Engineer: The target is an autophagy-related protein: MPERRQAEAARIREKYPDRIPVIVERAEKTDVPEIDKKKYLVPADLTVGQFVYVVRKRIKLSPEKAIFIFVKNILPPTAAMMSAIYEENKDEDGFLYMTYSGENTFGMMI

The starting antibody Fv is: VH: QVQLKESGPGLVQPSQTLSLTCTVSGFSLTDYDINWVRQATGRGLEWMGGVEFDGDTNYNSALKSRLTITRDTSKSQVFLKMHSLQSEDTATYYCARSDGFGFPNHGGMIAWGQGTTVTVSS VL: DIQMTQSPASLSASLGETVTIECRASEDIIRFLAWYQQKPGKSPQLLIYNSYNLETGVPSRFSGSGSGTQYSLKINSLQSEDVASYFCQHYDDTPSTFGGGTKLELK

Predicted starting complex, target first:
Amino acid sequence: MPERRQAEAARIREKYPDRIPVIVERAEKTDVPEIDKKKYLVPADLTVGQFVYVVRKRIKLSPEKAIFIFVKNILPPTAAMMSAIYEENKDEDGFLYMTYSGENTFGMMI
Amino acid sequence: QVQLKESGPGLVQPSQTLSLTCTVSGFSLTDYDINWVRQATGRGLEWMGGVEFDGDTNYNSALKSRLTITRDTSKSQVFLKMHSLQSEDTATYYCARSDGFGFPNHGGMIAWGQGTTVTVSS
Amino acid sequence: DIQMTQSPASLSASLGETVTIECRASEDIIRFLAWYQQKPGKSPQLLIYNSYNLETGVPSRFSGSGSGTQYSLKINSLQSEDVASYFCQHYDDTPSTFGGGTKLELK
Repeated sequence: MPERRQAEAARIREKYPDRIPVIVERAEKTDVPEIDKKKYLVPADLTVGQFVYVVRKRIKLSPEKAIFIFVKNILPPTAAMMSAIYEENKDEDGFLYMTYSGENTFGMMI
Repeated sequence: QVQLKESGPGLVQPSQTLSLTCTVSGFSLTDYDINWVRQATGRGLEWMGGVEFDGDTNYNSALKSRLTITRDTSKSQVFLKMHSLQSEDTATYYCARSDGFGFPNHGGMIAWGQGTTVTVSS
Repeated sequence: DIQMTQSPASLSASLGETVTIECRASEDIIRFLAWYQQKPGKSPQLLIYNSYNLETGVPSRFSGSGSGTQYSLKINSLQSEDVASYFCQHYDDTPSTFGGGTKLELK
């Protein structure tokens, strides 16, 4: 499984060097809807805030409800570029993993 | 050399089932997504649905109730079956390859078949 | 479903002119947009993906731009081989949808 994802990420980065492979998952114990597709090929110059909007649309979240997207349990700045987030936070398999929640605190603090 | 070719009946009667085959060469169906797109005079281009490299399928919600897309990777073939044809289903039907890699937001359809014209008339 | 509104529906221009074709999405599609060229009797061919990336082999006189809900295809220095219909397509969400097309003709 990890070797398969490494090969997939390598092919993606070779063919689409201006795009970032991202996996988005829902945090446990949140009231926001489950996402139907978890893999995204994101333009490298998209901001985090723009990608949050993508996720909102995919889960069909009501406009009044908040959503927060975390990388390694930390809320990245919405103005940060996805390319910067990717280079700092990509997994060994070449994918950027992100988790979304309806709460601005991820997991247990203690 | 990458090639896609659609085949099937040119003329069908209303209420019948359309069966089309997309035969591909120059690449493996396990590496790329295949999409079905149709073009009717006066309606433009319509994405009908597709099958991803891993076999997952997606459908246009307007067609989902009567549309099934399947494939046989060993024969390099993708199939379209659509029930309950009506005159508004008259169109040229294309299959087209996209570089999806399991991503729903892939970067467009790079290679297209020549299309096959289907007329639905009594 | 995301609606794509393309304008103009038809366009006449002279050789060497610069033409612009517009495409508007009913929602922000965040540059998940492609442009296609279709010559009479032929299949569509990809020109631009991700709003601004030129597909391999496409002449540099073609360019794409836009973000949010507004997108444009520009053809600089129009050539006779550019006579075709042009379509935009979003691929932000399912279903993917196309604009109504623009038929480009020479004066």

Analyst: The structures are computer models, and every effect on binding is predicted from them rather than measured.

Engineer: Numbering sequentially along the heavy chain (HC) and light chain (LC), should I prioritize isoleucine in place of LC Arg31 with serine in place of LC Asp92?

Analyst: No, predicted binding falls. LC Arg31 forms a salt bridge with target Asp45, and LC Asp92 forms one with target Lys57. Neutral side chains cannot keep those bridges, but the variant has no reliable pose to show what happens instead. The starting design remains the incumbent, the best so far.

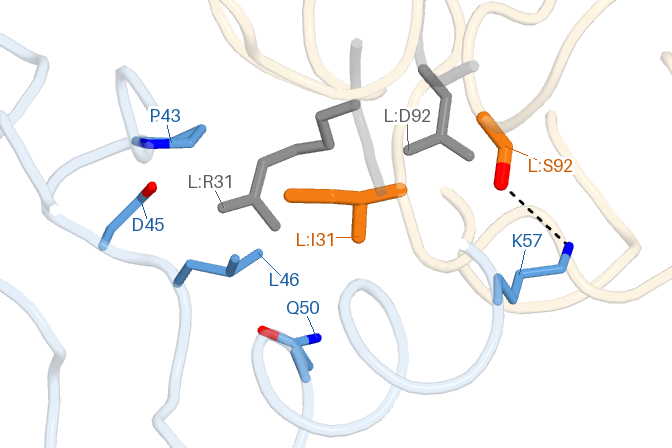
LC Arg31 to isoleucine and Asp92 to serine, with old side chains gray, new ones orange, and target residues, including Asp45 and Lys57, blue. Only one of the repeated predictions is pictured each time, with dashes for its possible hydrogen bonds; the text follows the consensus of the predictions, so the two can differ.

Engineer: Is arginine in place of HC Asp99, with phenylalanine in place of LC Tyr91, an improvement?

Analyst: No, a predicted regression. HC Asp99 pairs with target Lys15, and both hydrogen-bonds to and rests against target Tyr16, while LC Tyr91 only grazes target Arg19. The variant's placement is uncertain, but arginine would plausibly repel that lysine.

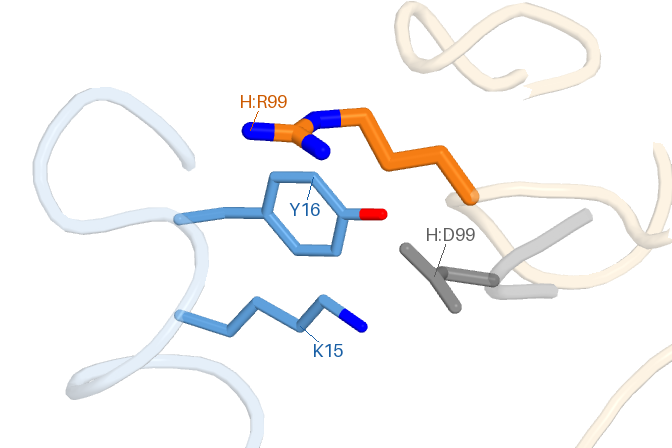
HC Asp99 to arginine, overlaid on the earlier pose beside target Lys15 and Tyr16.

Engineer: How do arginine in place of HC Tyr32 and leucine in place of HC Asn105 alter recognition?

Analyst: Modelled recognition worsens. In the incumbent, HC Tyr32 hydrogen-bonds to target Lys15, and HC Asn105 to the backbone of target Leu41. The variant settles into no dependable pose, and neither substitution can be blamed alone.

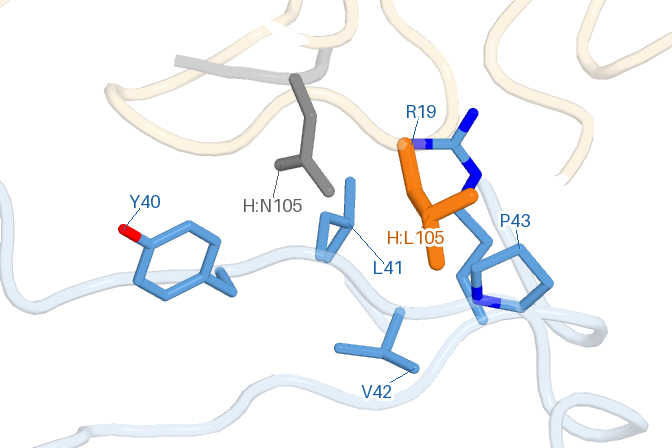
HC Asn105 to leucine, overlaid on the earlier pose near target Tyr40 and Leu41.

Engineer: Does glutamate in place of HC Tyr32, with glutamate in place of LC Asp93, deserve priority?

Analyst: No, binding is expected to fall. An acid near target Lys15 looks reasonable, and glutamate keeps the charge that LC Asp93 uses to pair with target Arg58. With no trustworthy pose, the contacts leave this result unexplained.

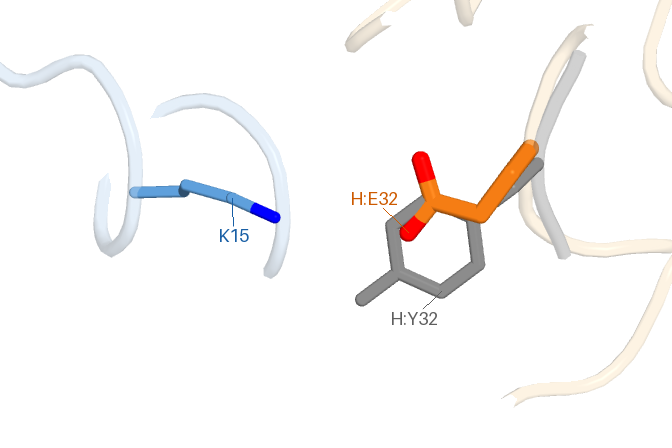
HC Tyr32 to glutamate, overlaid on the earlier pose beside target Lys15.

Engineer: Do tyrosine in place of HC Phe103 and phenylalanine in place of LC Tyr52 improve binding?

Analyst: No, computed binding regresses. HC Phe103, in CDR-H3, nestles among target Ile12, Pro21, Lys39, Tyr40, Leu41 and Phe95, whereas LC Tyr52 merely brushes target Asp45. That largely hydrophobic pocket may tolerate a hydroxyl poorly, though the variant's geometry is unresolved.

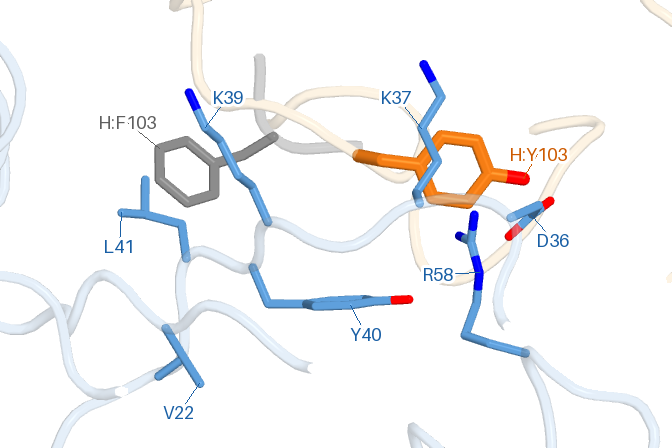
HC Phe103 to tyrosine, overlaid on the earlier pose near target Lys39, Tyr40 and Leu41.

Engineer: What happens to recognition with leucine in place of HC Asn105 and isoleucine in place of LC Arg31?

Analyst: It is predicted to worsen. These hydrocarbon side chains can supply neither the hydrogen bond to target Leu41 nor the salt bridge to target Asp45. No convincing pose emerges to show whether they offer anything in return.

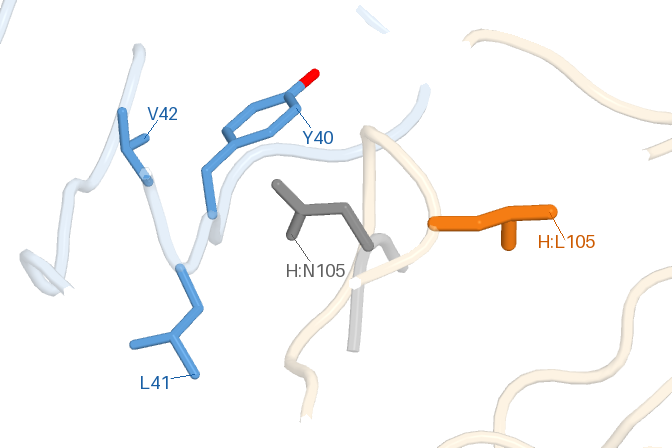
HC Asn105 to leucine, with target Tyr40, Leu41 and Val42.

Engineer: Should I prioritize glutamine in place of HC Pro104 with phenylalanine in place of LC Asp92?

Analyst: Yes, predicted binding rises, and this becomes the incumbent. HC Gln104 keeps proline's contacts with target Lys37 and Arg58 and adds a hydrogen bond to the latter. In CDR-L3, LC Phe92 trades the salt bridge with target Lys57 for packing against that lysine and target Tyr53. Together the gains apparently outweigh losing HC Tyr32's bond to target Lys15 and LC Asp28's contacts with target Tyr53 and Lys57.

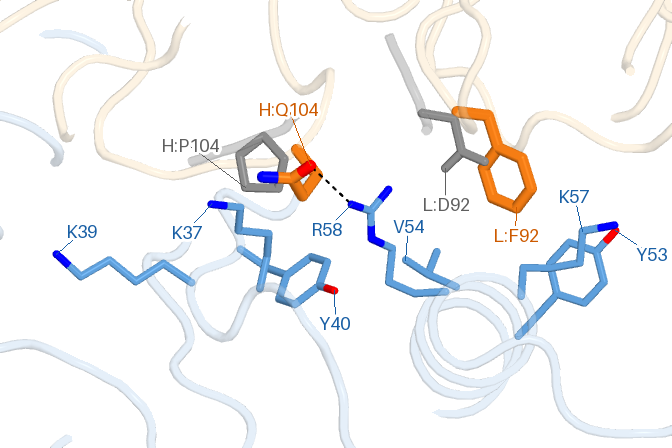
HC Pro104 to glutamine and LC Asp92 to phenylalanine, with target Lys37, Tyr53, Lys57 and Arg58.

Engineer: Is tyrosine in place of both HC Phe103 and LC Phe92 an improvement on that?

Analyst: No, a large predicted regression. Each ring gains a hydroxyl, one at the pocket around target Ile12 and Leu41, the other by target Tyr53 and Lys57. Burying a polar group may be costly, but no reliable pose confirms it.

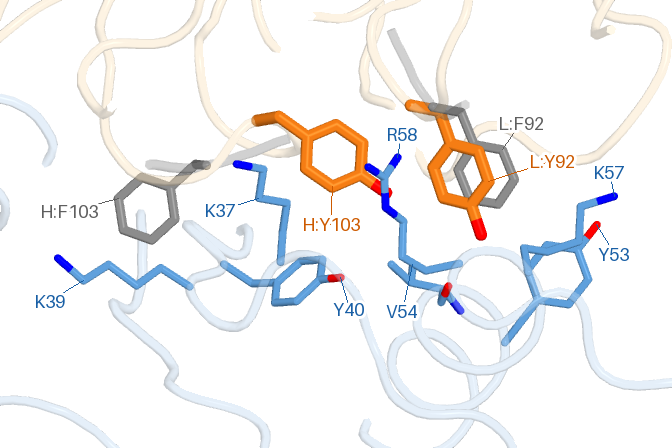
HC Phe103 and LC Phe92 to tyrosine, overlaid on the earlier pose near target Tyr40, Tyr53 and Lys57.

Engineer: How does recognition respond to tryptophan in place of LC Ile30 and lysine in place of LC Tyr52?

Analyst: It worsens sharply in the model. LC Ile30, in CDR-L1, lies against target Leu46, Gln50 and Tyr53. Tryptophan loses the leucine, and HC Phe103 loses target Ile12. LC Lys52 does gain a salt bridge with target Asp45, but that seems too little to offset the disturbed packing.

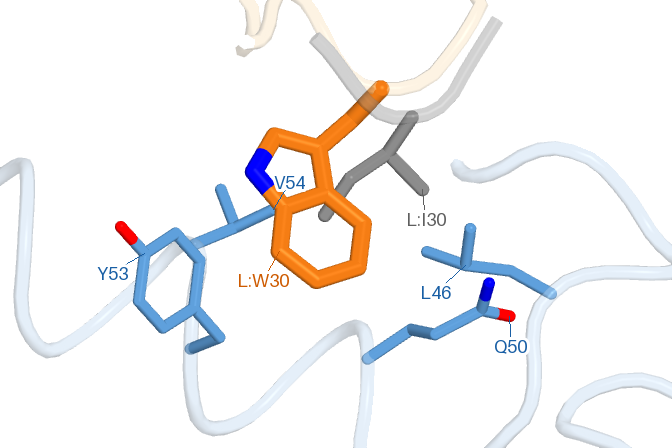
LC Ile30 to tryptophan, with target Leu46, Gln50 and Tyr53.

Engineer: Should I favor histidine in place of LC Tyr52 with arginine in place of LC Asn53?

Analyst: There is no particular reason to; predicted binding is about the same, so the incumbent stays. In CDR-L2, LC Arg53 turns a hydrogen bond with target Asp18 into a salt bridge, while LC His52 finds no lasting partner. LC Asp28 regains target Tyr53, but HC Gln104 loses target Lys37, so the changes may cancel.

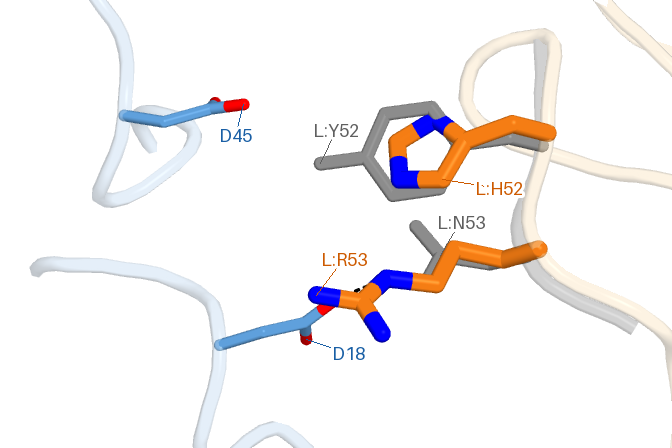
LC Asn53 to arginine and Tyr52 to histidine, with target Asp18 and Asp45.

Engineer: Does glycine in place of LC Tyr49, with glutamine in place of LC Phe92, improve matters?

Analyst: No, computed binding is far worse. LC Tyr49, a framework residue, leans on target Arg19, and LC Phe92 on target Tyr53 and Lys57. Removing both rings probably strips away useful packing, although the variant cannot be placed with confidence.

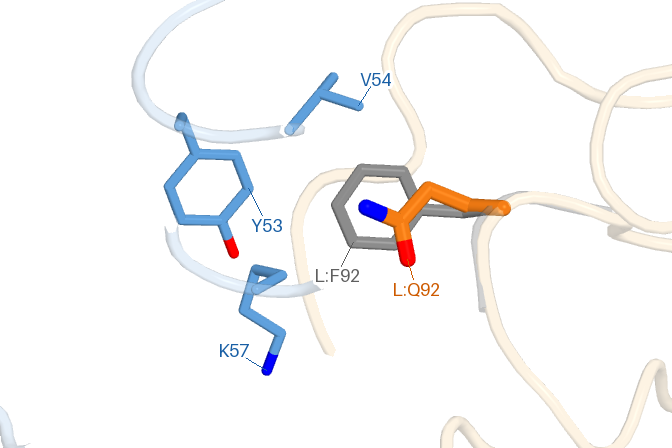
LC Phe92 to glutamine, overlaid on the earlier pose near target Tyr53, Val54 and Lys57.

Engineer: How do isoleucine in place of LC Tyr49 and asparagine in place of LC Thr94 affect recognition?

Analyst: Predicted recognition is essentially unchanged, and neither is kept. LC Ile49 only skims target Arg19, and LC Asn94 loses threonine's faint touch on target Arg58. The ring at LC 49 thus looks dispensable, suggesting that the previous round suffered from glycine's flexibility, the loss of LC Phe92, or both.

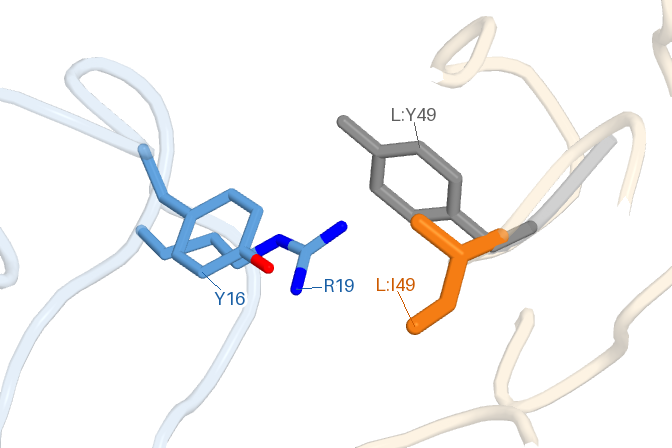
LC Tyr49 to isoleucine, with target Tyr16 and Arg19.

Engineer: Is phenylalanine in place of LC Ile30, with lysine in place of LC Asn53, worth prioritizing?

Analyst: No, expected binding drops steeply, and the binder sits differently. LC Phe30 meets target Tyr53 and makes a backbone hydrogen bond with target Gln50, but loses target Leu46. LC Lys53 lies against target Asp45, whereas asparagine bonded to target Asp18. As with tryptophan, an aromatic ring may be too bulky at LC 30.

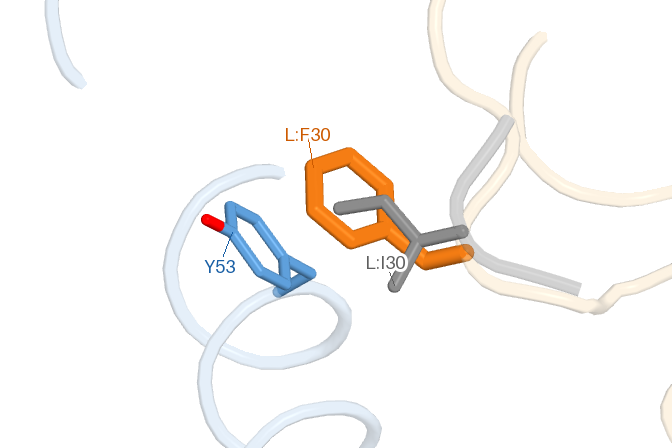
LC Ile30 to phenylalanine beside target Tyr53, with the old binder overlaid on the new pose.

Engineer: Are arginine in place of HC Asp54 and asparagine in place of HC Asp99 an improvement?

Analyst: No, a modelled regression. HC Asn99 keeps its hydrogen bond and packing with target Tyr16 but loses the salt bridge to target Lys15. HC Asp54 is just within reach of target Lys37, and arginine there holds no contact. These basic target residues seem to prefer acidic partners.

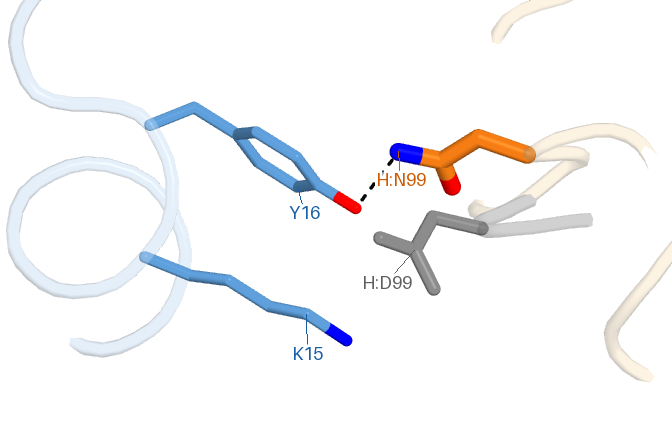
HC Asp99 to asparagine, with target Lys15 and Tyr16.

Engineer: What do leucine in place of HC Asn105 and lysine in place of LC Asn53 do to recognition?

Analyst: Predicted recognition improves greatly, giving a new incumbent. HC Asn105 has no stable contact by this stage, whereas leucine settles against target Tyr40 and Val54. LC Lys53 forms a salt bridge with target Asp18. LC Asp28 also picks up target Tyr53, and LC Phe32 target Leu46.

Both substitutions appear in earlier losing rounds, so context seems to matter. One possibility is that leucine now has no hydrogen bond with target Leu41 to sacrifice, but its share of the gain is not isolated.

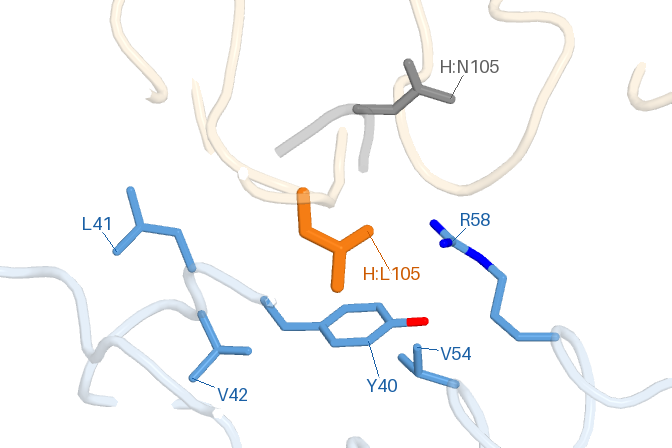
HC Asn105 to leucine near target Tyr40 and Val54, with the old binder overlaid on the new pose.

Engineer: Should I prioritize valine in place of LC Ile30 with isoleucine in place of LC Arg31?

Analyst: Yes, computed binding rises, and both carry forward. The smaller LC Val30 retains target Gln50 and Tyr53. LC Ile31 exchanges the salt bridge with target Asp45 for nonpolar contact with target Pro43 and Leu46. HC Gln104 gains packing against target Arg58, while LC Asn50 loses target Pro43. Since the same isoleucine features in two losing pairs on the starting design, any benefit probably depends on the surrounding residues.

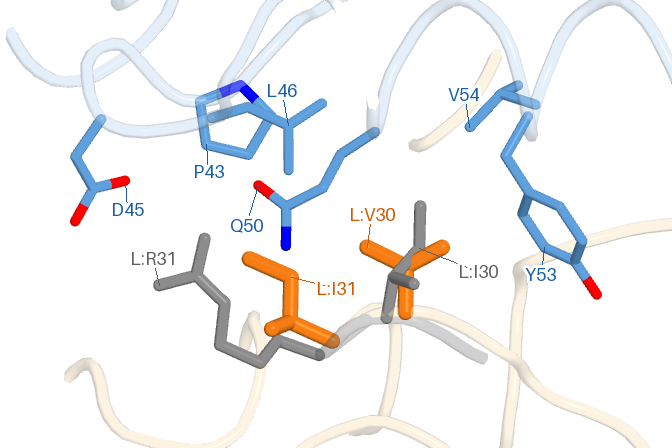
LC Ile30 to valine and Arg31 to isoleucine, with target Pro43, Asp45, Leu46, Gln50 and Tyr53.

Engineer: Does phenylalanine in place of LC Tyr52, with asparagine in place of LC Phe92, represent an improvement?

Analyst: No, a severe predicted regression. LC Tyr52 now hydrogen-bonds to target Asp45, which phenylalanine's ring cannot do. LC Phe92 covers target Tyr53, Val54 and Lys57 and has a backbone hydrogen bond with target Arg58; asparagine scarcely reaches the last two. HC Asp99 and Gln104 lose packing too, so the damage appears to spread.

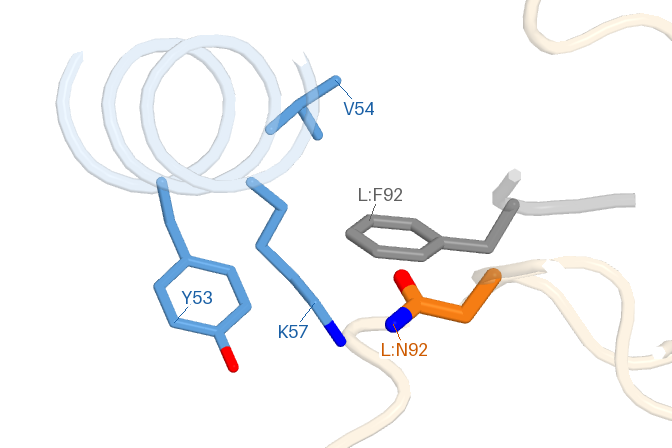
LC Phe92 to asparagine, with target Tyr53, Val54 and Lys57.

Engineer: How is recognition altered by phenylalanine in place of HC Gly107 and leucine in place of LC Val30?

Analyst: It is predicted to worsen. HC Phe107 presses against target Tyr16 and Arg19, where glycine makes almost no contact, and LC Leu30 keeps valine's partners. However, HC Asp99 loses packing with target Tyr16, LC Ile31 loses target Leu46, and LC Tyr49 loses a hydrogen bond to target Asp18. The added bulk may displace its neighbors.

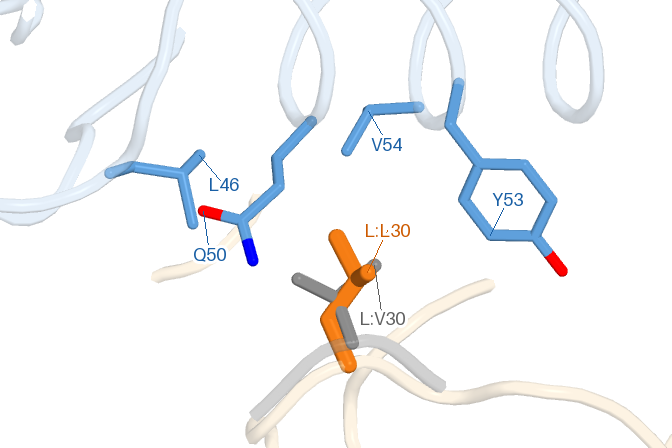
LC Val30 to leucine, with target Leu46, Gln50 and Tyr53.

Engineer: Which design is best overall?

Analyst: The incumbent carrying HC Gln104 and Leu105 with LC Val30, Ile31, Lys53 and Phe92. It is predicted to bind far better than the start, with a confidently modelled interface: VH: QVQLKESGPGLVQPSQTLSLTCTVSGFSLTDYDINWVRQATGRGLEWMGGVEFDGDTNYNSALKSRLTITRDTSKSQVFLKMHSLQSEDTATYYCARSDGFGFQLHGGMIAWGQGTTVTVSS VL: DIQMTQSPASLSASLGETVTIECRASEDIVIFLAWYQQKPGKSPQLLIYNSYKLETGVPSRFSGSGSGTQYSLKINSLQSEDVASYFCQHYFDTPSTFGGGTKLELK

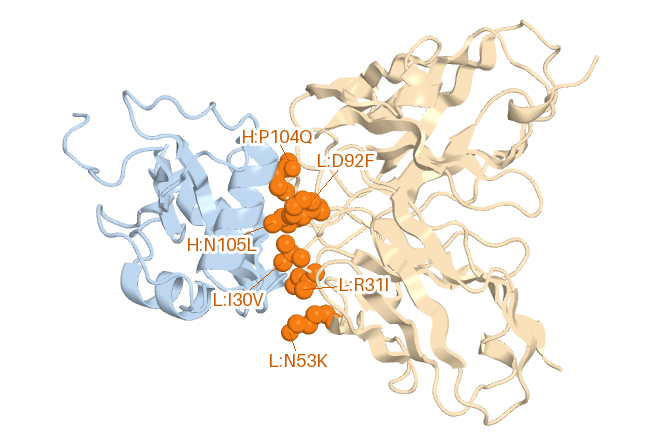
The whole final complex, with the target pale blue, the binder pale orange, and side chains that differ from the start as orange spheres.

Engineer: What does this target want from a binder?

Analyst: The predictions favor two phenylalanine anchors: HC 103 in the pocket lined by target Ile12, Pro21, Leu41 and Phe95, and LC 92 against target Tyr53, Val54 and Lys57. HC Phe101 adds packing along the helix bearing target Ile12 and Lys15. Glutamine suits HC 104, bonding to target Arg58 and pairing backbone to backbone with target Lys39 and Leu41. In that setting, aliphatic side chains suit HC 105, against target Tyr40, and LC 30 and 31, over target Pro43, Leu46, Gln50 and Tyr53.

Around this core, the models favor acids facing basic residues: HC 52, 54 and 56 at target Lys37, HC 99 near target Lys15 and Arg19, LC 27 at target Lys57, and LC 93 at target Arg58. They disfavor tyrosine at either anchor, polar replacements for LC Phe92, aromatics at LC 30 and losing the charge at HC 99. Every round changes two residues, so these single-position preferences remain inferences.